Nanobody variants against a Shigella leucine-rich repeat protein

The target is a leucine-rich repeat domain-containing protein from Shigella: MLPINNNFSLSQNSFYNTISGTYADYFSAWDKWEKQALPGEERDEAVSRLKECLINNSDELRLDRLNLSSLPDNLPAQITLLNVSYNQLTNLP

The starting nanobody, numbered sequentially along its chain: QVQLQESGGGLVQSGGSLRLSCAASRNISDFYSMGWYRQAPGNQRELVASIAKSGRTSYVDSVKGRFTISRDIAENTVYLQMNSLNPEDTAVYYCKGKSREDGYSVEYWGKGTQVTVSS

Predicted structure:
């Protein structure tokens, strides 16, 4: 069960360390995808949004205007709305 | 209201160096990305270099090894050190900042500074 913790003084690093064993495969895959970024791609911001989406159990994921050339294979399973507008997604599987 | 102000452009001989500065009116740590773009007459505006919130830098191939993007968070300023300039680097150089505001991606542009490299 994901805690919803958007108003507490807890650090993101402390919260991440508490639950990292539960989400380690997602975070590891997203960090690997981030390191493969092409020039101008904002994959680090995309990963930040992916991690927030997973931790907060959000139903919407906004990856618009991040100059992305691809998406990671493993998106949070609970999302019902995905916004990838204004990217460079030309090689979808 | 966010403002980005470029400075440091000018006329330089081929092989010379310039350092561009981009001063921001708000804390640059609020931007998830800042960068430099350039536009020569008749061309589209193109990426030159960017720096992420983490400090990770990225460059287009035509400037790798010659240009260095950096920032000083305390001064709210992003820099572009341009070495070994050639006439093909002649362009207006623009500073860009990107932030997340209420879930949206928002882009801010400076007014630009002219760089002219004579042969």

All structures and binding effects described here are computed, and none has been measured.

The predicted outcome of A to R at position 52, in the binder's CDR2, is a complex about as stable as before. A52 only grazes target D44, whereas R52 lies against it, forms a salt bridge with it and hydrogen bonds to the backbone of target E41. Meanwhile binder R56 loses its own bridge to D44, and binder R100 loses its links to target E45 and S48. Gains and losses may cancel, and the starting design stays the parent, the best design so far.

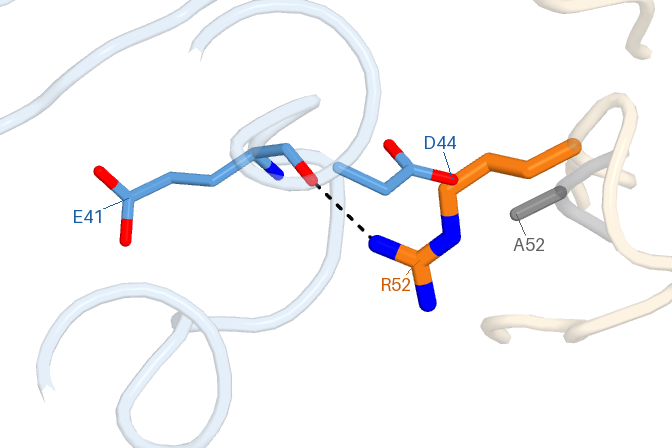
A to R at position 52 beside target E41 and D44, with the old side chain gray, the new one orange and target residues blue. Throughout, dashed lines are the polar contacts of just the one model drawn; the discussion ignores those that don't recur across predictions.

Introduce A to T at position 52 and R to V at position 56 in CDR2, with Y to F at position 104 in CDR3, and predicted binding declines. The variant cannot be placed reliably on the target. Valine cannot supply R56's salt bridge to target D44, a plausible cost, but A52 near D44 and Y104 against target R62 change too. The parent stays.

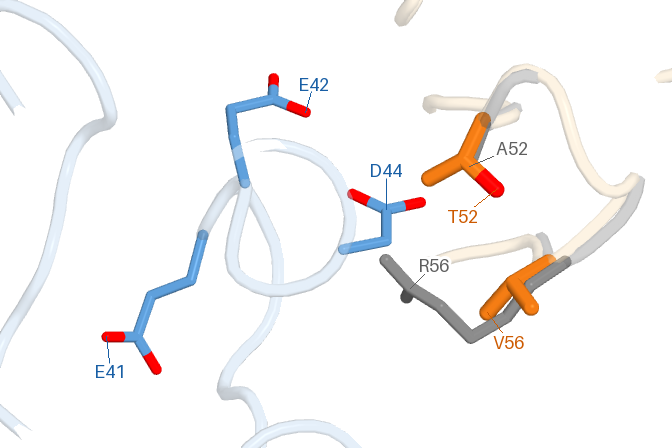
R to V at position 56 and A to T at position 52, overlaid on the parent's pose with target E41, E42 and D44.

Modelling S to N at position 58, in CDR2, suggests poorer binding. S58 only brushes P39 and G40 in a target loop, and the variant has no dependable binding geometry. Such light contacts do not explain the decline, and the replacement is dropped.

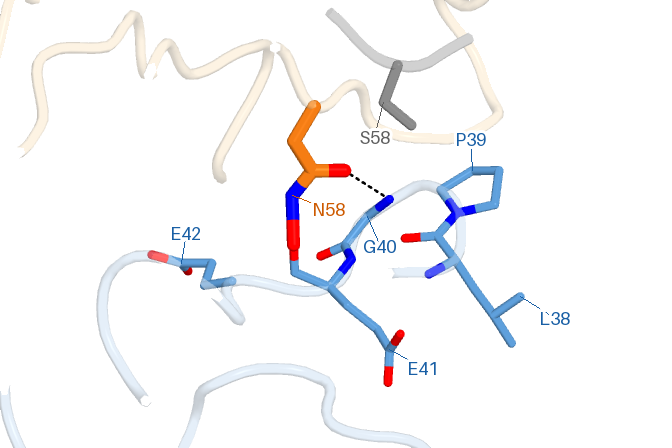
S to N at position 58 near target L38, P39, G40, E41 and E42.

R to W at position 56 with S to T at position 58 is expected to leave the binder holding the target less tightly. Its predicted placement is uncertain. Tryptophan puts a bulky neutral ring where arginine pairs with target D44, and threonine adds a branch near target P39 and G40. Either could contribute, and neither is kept.

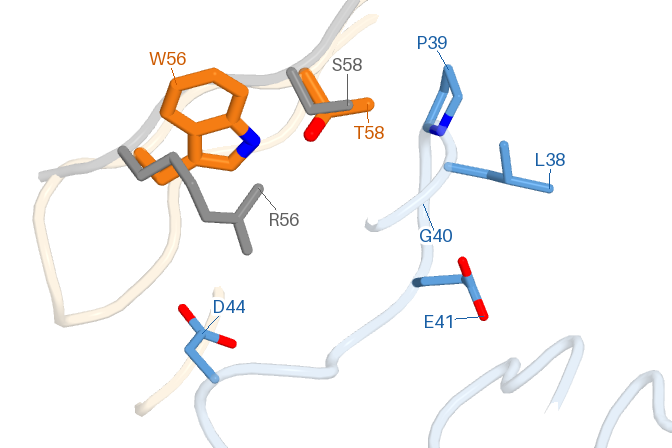
R to W at position 56 and S to T at position 58, overlaid on the parent's pose with target L38 to E41 and D44.

For K to Y at position 98, in CDR3, the computed outcome is a less stable complex. K98 rests against target E42, forms a salt bridge with it and hydrogen bonds to the backbone of target R65. The variant finds no convincing pose, perhaps because tyrosine lacks the charge to tie those loop residues together. K98 stays.

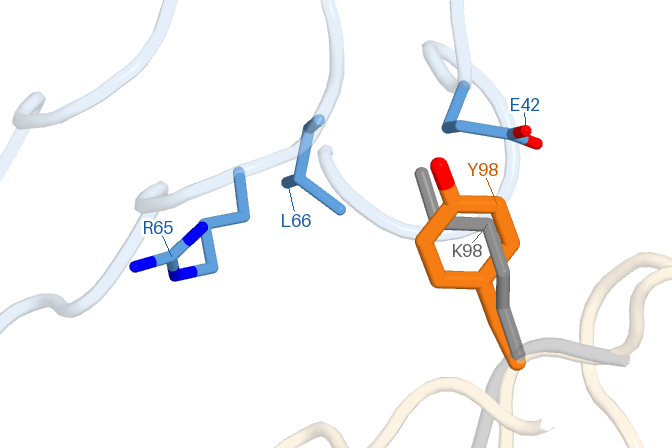
K to Y at position 98, overlaid on the parent's pose with target E42, R65 and L66.

Make the replacement Y to F at position 32, in CDR1, and the prediction is improved binding. Both rings sit against target E42, E45 and L66, so the hydroxyl appears dispensable. A less polar ring may suit the leucine and the carbon stems of the glutamates. The contacts themselves show no gain, and binder R100 even loses its hydrogen bond to target S48. This variant becomes the parent.

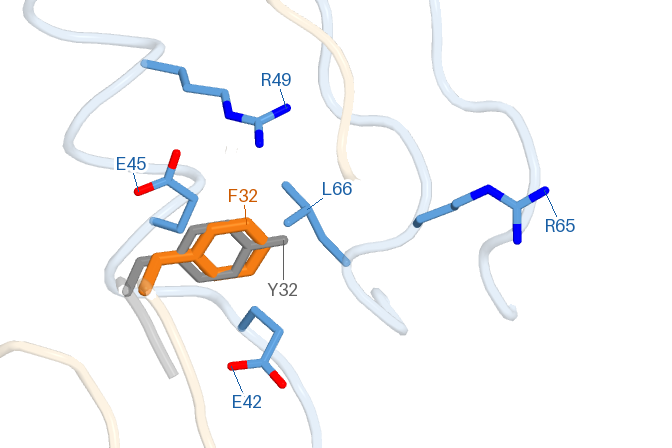
Y to F at position 32 among target E42, E45, R49, R65 and L66.

Evaluating D to R at position 102, Y to S at position 104 and S to T at position 105, all in CDR3, gives much better predicted binding. Position 102 only skims target R62 before and after, and S104 gives up the tyrosine's hydrogen bond and packing with R62. T105 keeps the serine's hydrogen bonds to target R49 and D64 and its fit against D64 and R65.

Elsewhere, binder S33 settles against target E42, E107 settles against target R65, and R100 regains its bond to target S48, while framework L47 leaves target P39. The loop may seat better as a whole, though no single replacement can be credited. All three pass into the new parent.

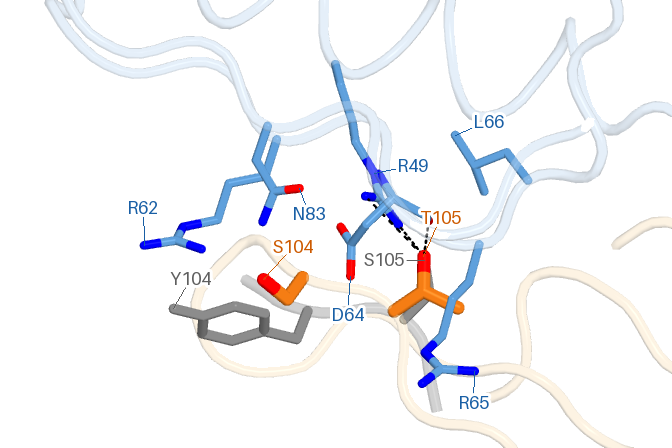
S to T at position 105 and Y to S at position 104 near target R49, R62, D64, R65, L66 and N83.

R to H at position 56 is predicted to leave the binder attached far less tightly. No trustworthy pose emerges. Histidine is shorter than arginine and mostly neutral, so it is presumably a poor partner for D44 on the target's helix. The parent keeps R56.

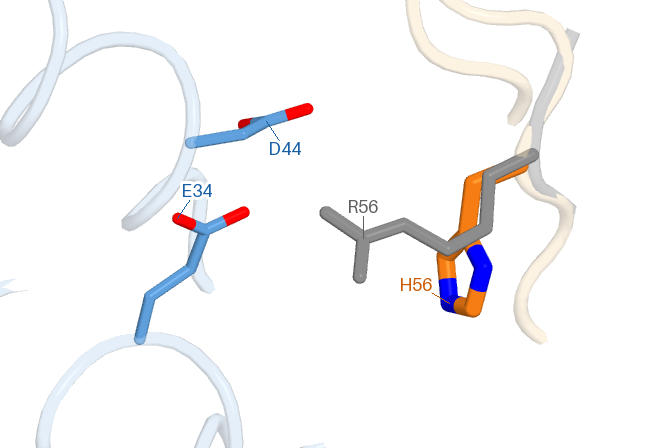
R to H at position 56, overlaid on the parent's pose with target E34 and D44.

The modelled outcome of R to M at position 56 with R to G at position 100 is a greatly destabilized complex, with no well-defined placement. In the parent, R56 pairs with target D44. R100, in CDR3, forms salt bridges with target E45 and E52, hydrogen bonds to S48 and lies along R49 despite their like charges. Removing both positive charges probably leaves this acidic helix poorly matched. The variant is set aside.

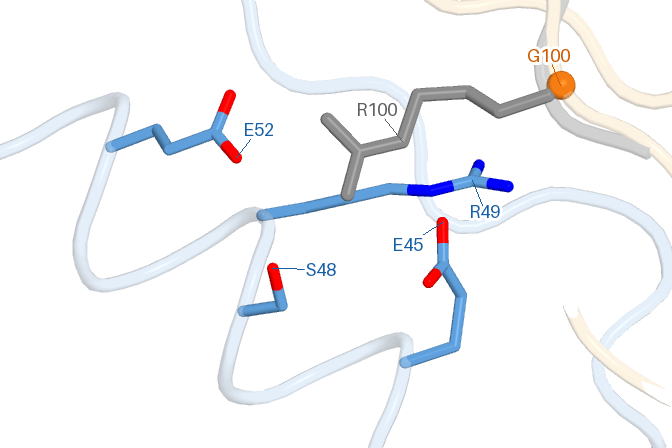
R to G at position 100, overlaid on the parent's pose with target E45, S48, R49 and E52.

Introduce Y to F at position 59, in CDR2, and R to N at position 100, and the calculation gives a steep decline in binding. The nanobody adopts a different pose. Y59's faint contact with target P39 disappears, and N100 meets target Y23, L54, N57 and Q78 in place of the arginine's partners. Its new hydrogen bonds apparently do not make up for the lost salt bridges. The parent is unchanged.

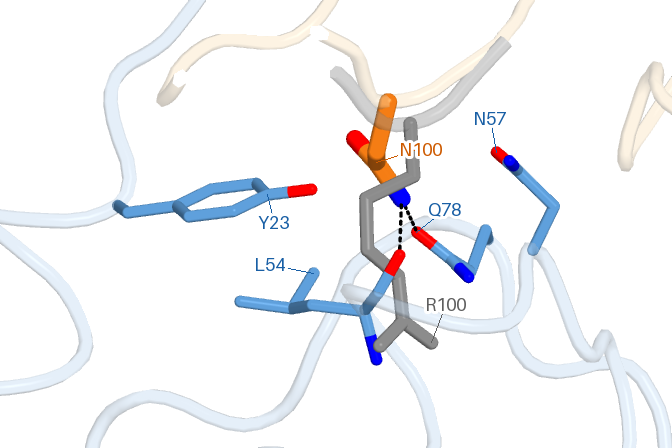
R to N at position 100 near target Y23, L54, N57 and Q78, with the parent overlaid on the variant's pose.

Modelling F to N at position 32 with T to Y at position 105 points to much poorer binding. The variant's position on the target is unresolved. Asparagine removes the ring that covers target L66, while tyrosine may be too large for the threonine's place among target R49, D64 and R65. These effects cannot be separated, and both replacements are discarded.

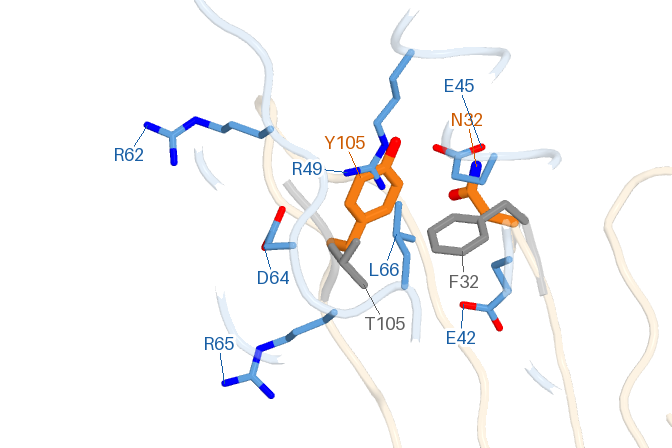
T to Y at position 105 and F to N at position 32, overlaid on the parent's pose with target E42, E45, R49, R62 and D64 to L66.

R to N at position 100 with G to A at position 103, also in CDR3, is expected to leave the binder gripping far less tightly. The pose shifts, and N100 again turns to target L54, N57 and Q78. Position 103 moves from the vicinity of target R49, R62 and D64 to that of T22, and binder E107 loses its packing and salt bridge with target R65. Similar displacement in both N100 variants suggests that R100 holds the loop in register. The parent stays.

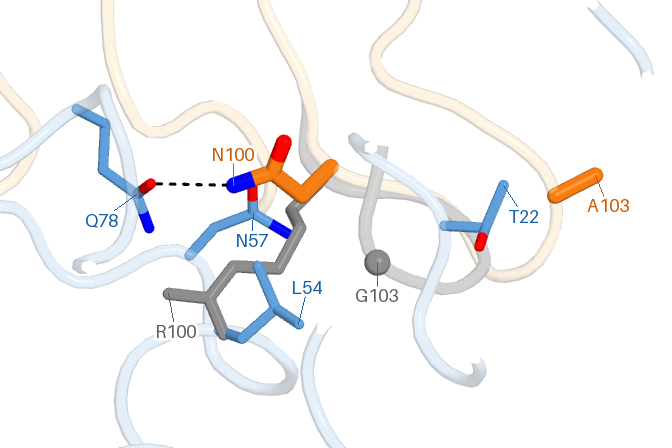
R to N at position 100 and G to A at position 103 near target T22, L54, N57 and Q78, with the parent overlaid on the variant's pose.

With Y to H at position 59, the predicted stability of the complex is essentially unchanged. Either ring makes only glancing contact with target P39, which fits a position at the rim of the interface. Y59 is retained.

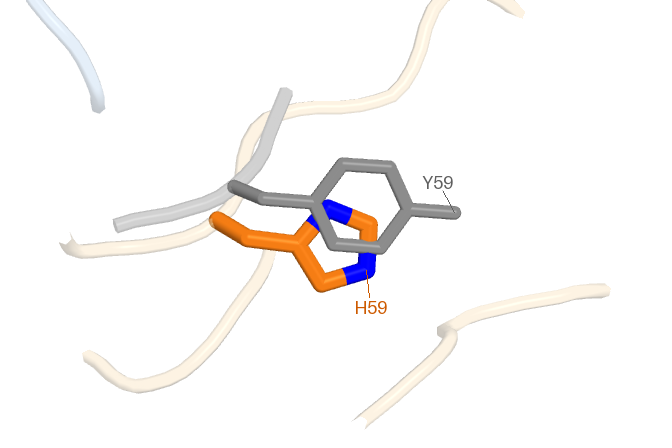
Y to H at position 59, with no target residue close enough to draw.

Combine S to H at position 33 in CDR1, K to S at position 98 and G to Y at position 103, and expected binding falls sharply. H33 keeps the serine's hydrogen bond and packing with target E42, and position 103 still only skims the target. S98, however, makes no persistent contact, losing the lysine's links to target E42 and R65. That is the likeliest cause, although it is not isolated. Nothing is carried forward.

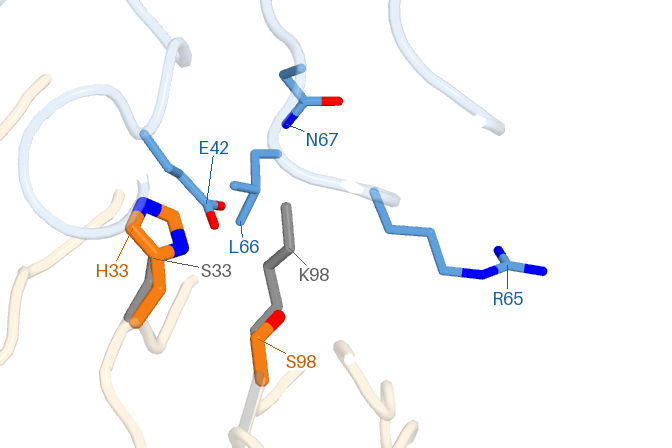
K to S at position 98 and S to H at position 33 near target E42, R65, L66 and N67.

Assessing S to Q at position 58 with R to I at position 100 yields far weaker predicted binding, and no reliable pose is found. S58 has little contact to lose, while isoleucine offers neither charge for target E45 and E52 nor a hydrogen bond for S48. Position 100 is the stronger suspect, though glutamine may contribute. The parent stands.

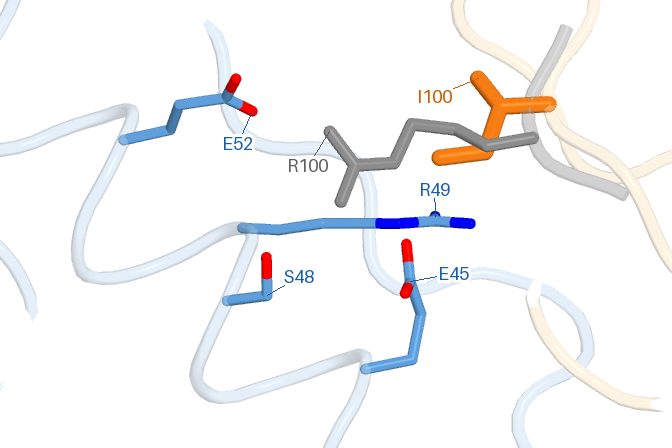
R to I at position 100 beside target E45, S48, R49 and E52.

Together, K to N at position 98, T to D at position 105 and E to Y at position 107, all in CDR3, are predicted to leave the binder much less tightly bound. Its placement is uncertain. The salt bridges from K98 to target E42 and from E107 to target R65 can no longer form, and D105 would bring a negative charge close to target D64. Any of these could matter, and the parent is kept.

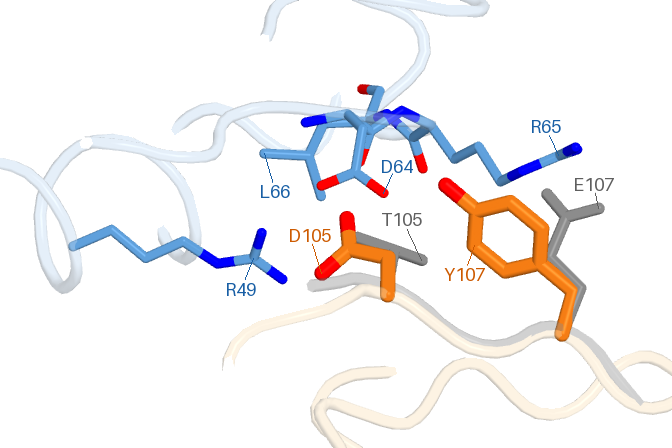
T to D at position 105 and E to Y at position 107, overlaid on the parent's pose with target R49, D64, R65 and L66.

The computed outcome of A to R at position 52 with S to N at position 58 is a more stable complex. Where alanine hardly reaches the target, R52 hydrogen bonds to the E41 backbone, rests against E42 and takes over the D44 salt bridge from binder R56. Binder S33 loses its packing with E42, and N58, like the serine, only brushes target P39 and G40.

On the starting design, R52 alone is neutral and N58 alone is unfavorable, so the gain may depend on their pairing or on the replacements adopted since. This time binder R100 keeps its contacts. The variant becomes the parent.

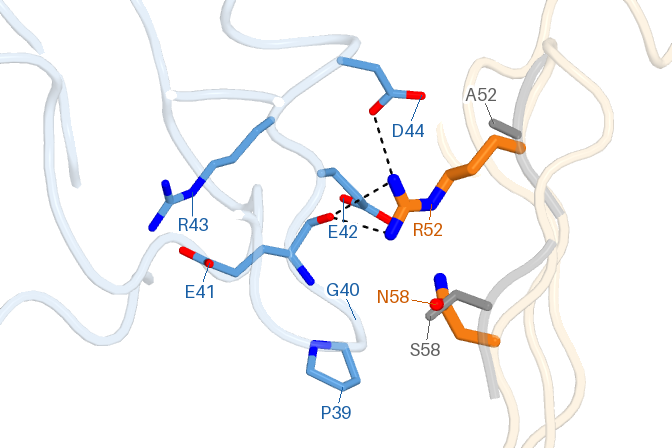
A to R at position 52 and S to N at position 58 beside target residues P39 to D44.

Introduce R to H at position 100, T to V at position 105 and E to D at position 107, and the prediction is a large drop in binding, with no credible pose. Histidine is unlikely to span target E45 and E52, valine lacks the threonine's hydrogen-bonding hydroxyl, and aspartate has less reach toward target R65. Their separate costs are unknown, and the parent remains.

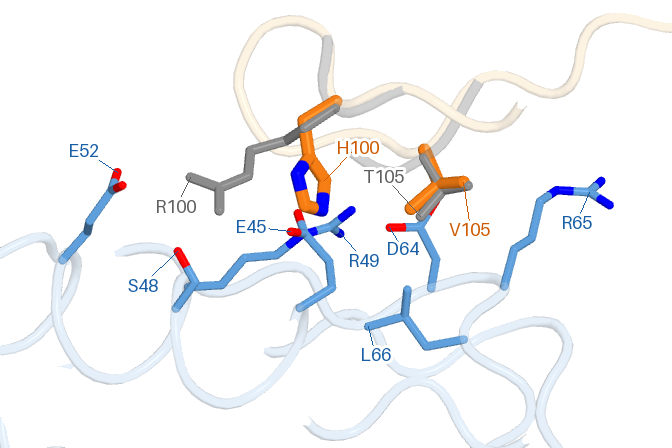
R to H at position 100 and T to V at position 105, overlaid on the parent's pose with target E45, S48, R49, E52 and D64 to L66.

The best design overall carries F32, R52, N58, R102, S104 and T105. It is predicted to bind far better than the starting nanobody, with a confidently modelled interface.

Its sequence is: QVQLQESGGGLVQSGGSLRLSCAASRNISDFFSMGWYRQAPGNQRELVASIRKSGRTNYVDSVKGRFTISRDIAENTVYLQMNSLNPEDTAVYYCKGKSRERGSTVEYWGKGTQVTVSS

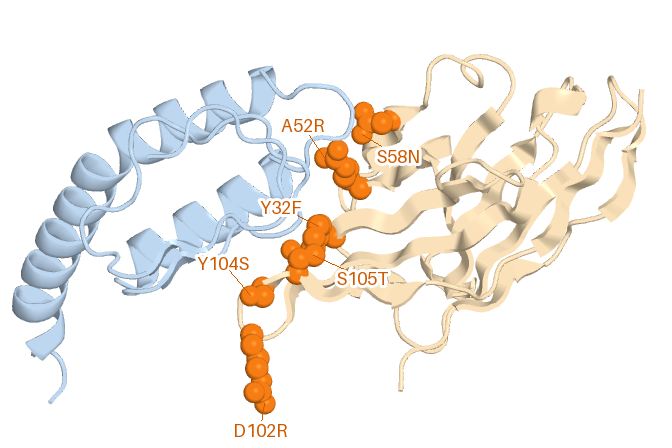
The whole final complex, with the target pale blue, the binder pale orange and side chains that differ from the start as orange spheres.

The predictions favor long, positively charged binder side chains facing the target's acidic loop and helix: K98 for E42, R100 for E45 and E52, and an arginine in CDR2 for D44, supplied by R52 in the best design. They also favor phenylalanine at binder position 32 against target E45 and L66, and a hydrogen-bonding residue such as S33 toward target E42. Along the target's D64 and R65 loop, the preferred arrangement has the small, hydroxyl-bearing T105 bonded to R49 and D64, the G103 backbone bonded to R49, and acidic E107 paired with R65, although these positions are never varied alone.

The main thing to avoid is removing the positive charges, since every variant that replaces R56, K98 or R100 has poorer predicted binding. Bulky, acidic or nonpolar residues at position 105 also appear only in poorer variants, always alongside other replacements. Binder position 59 tolerates histidine, and the favored designs do without a large ring at position 104.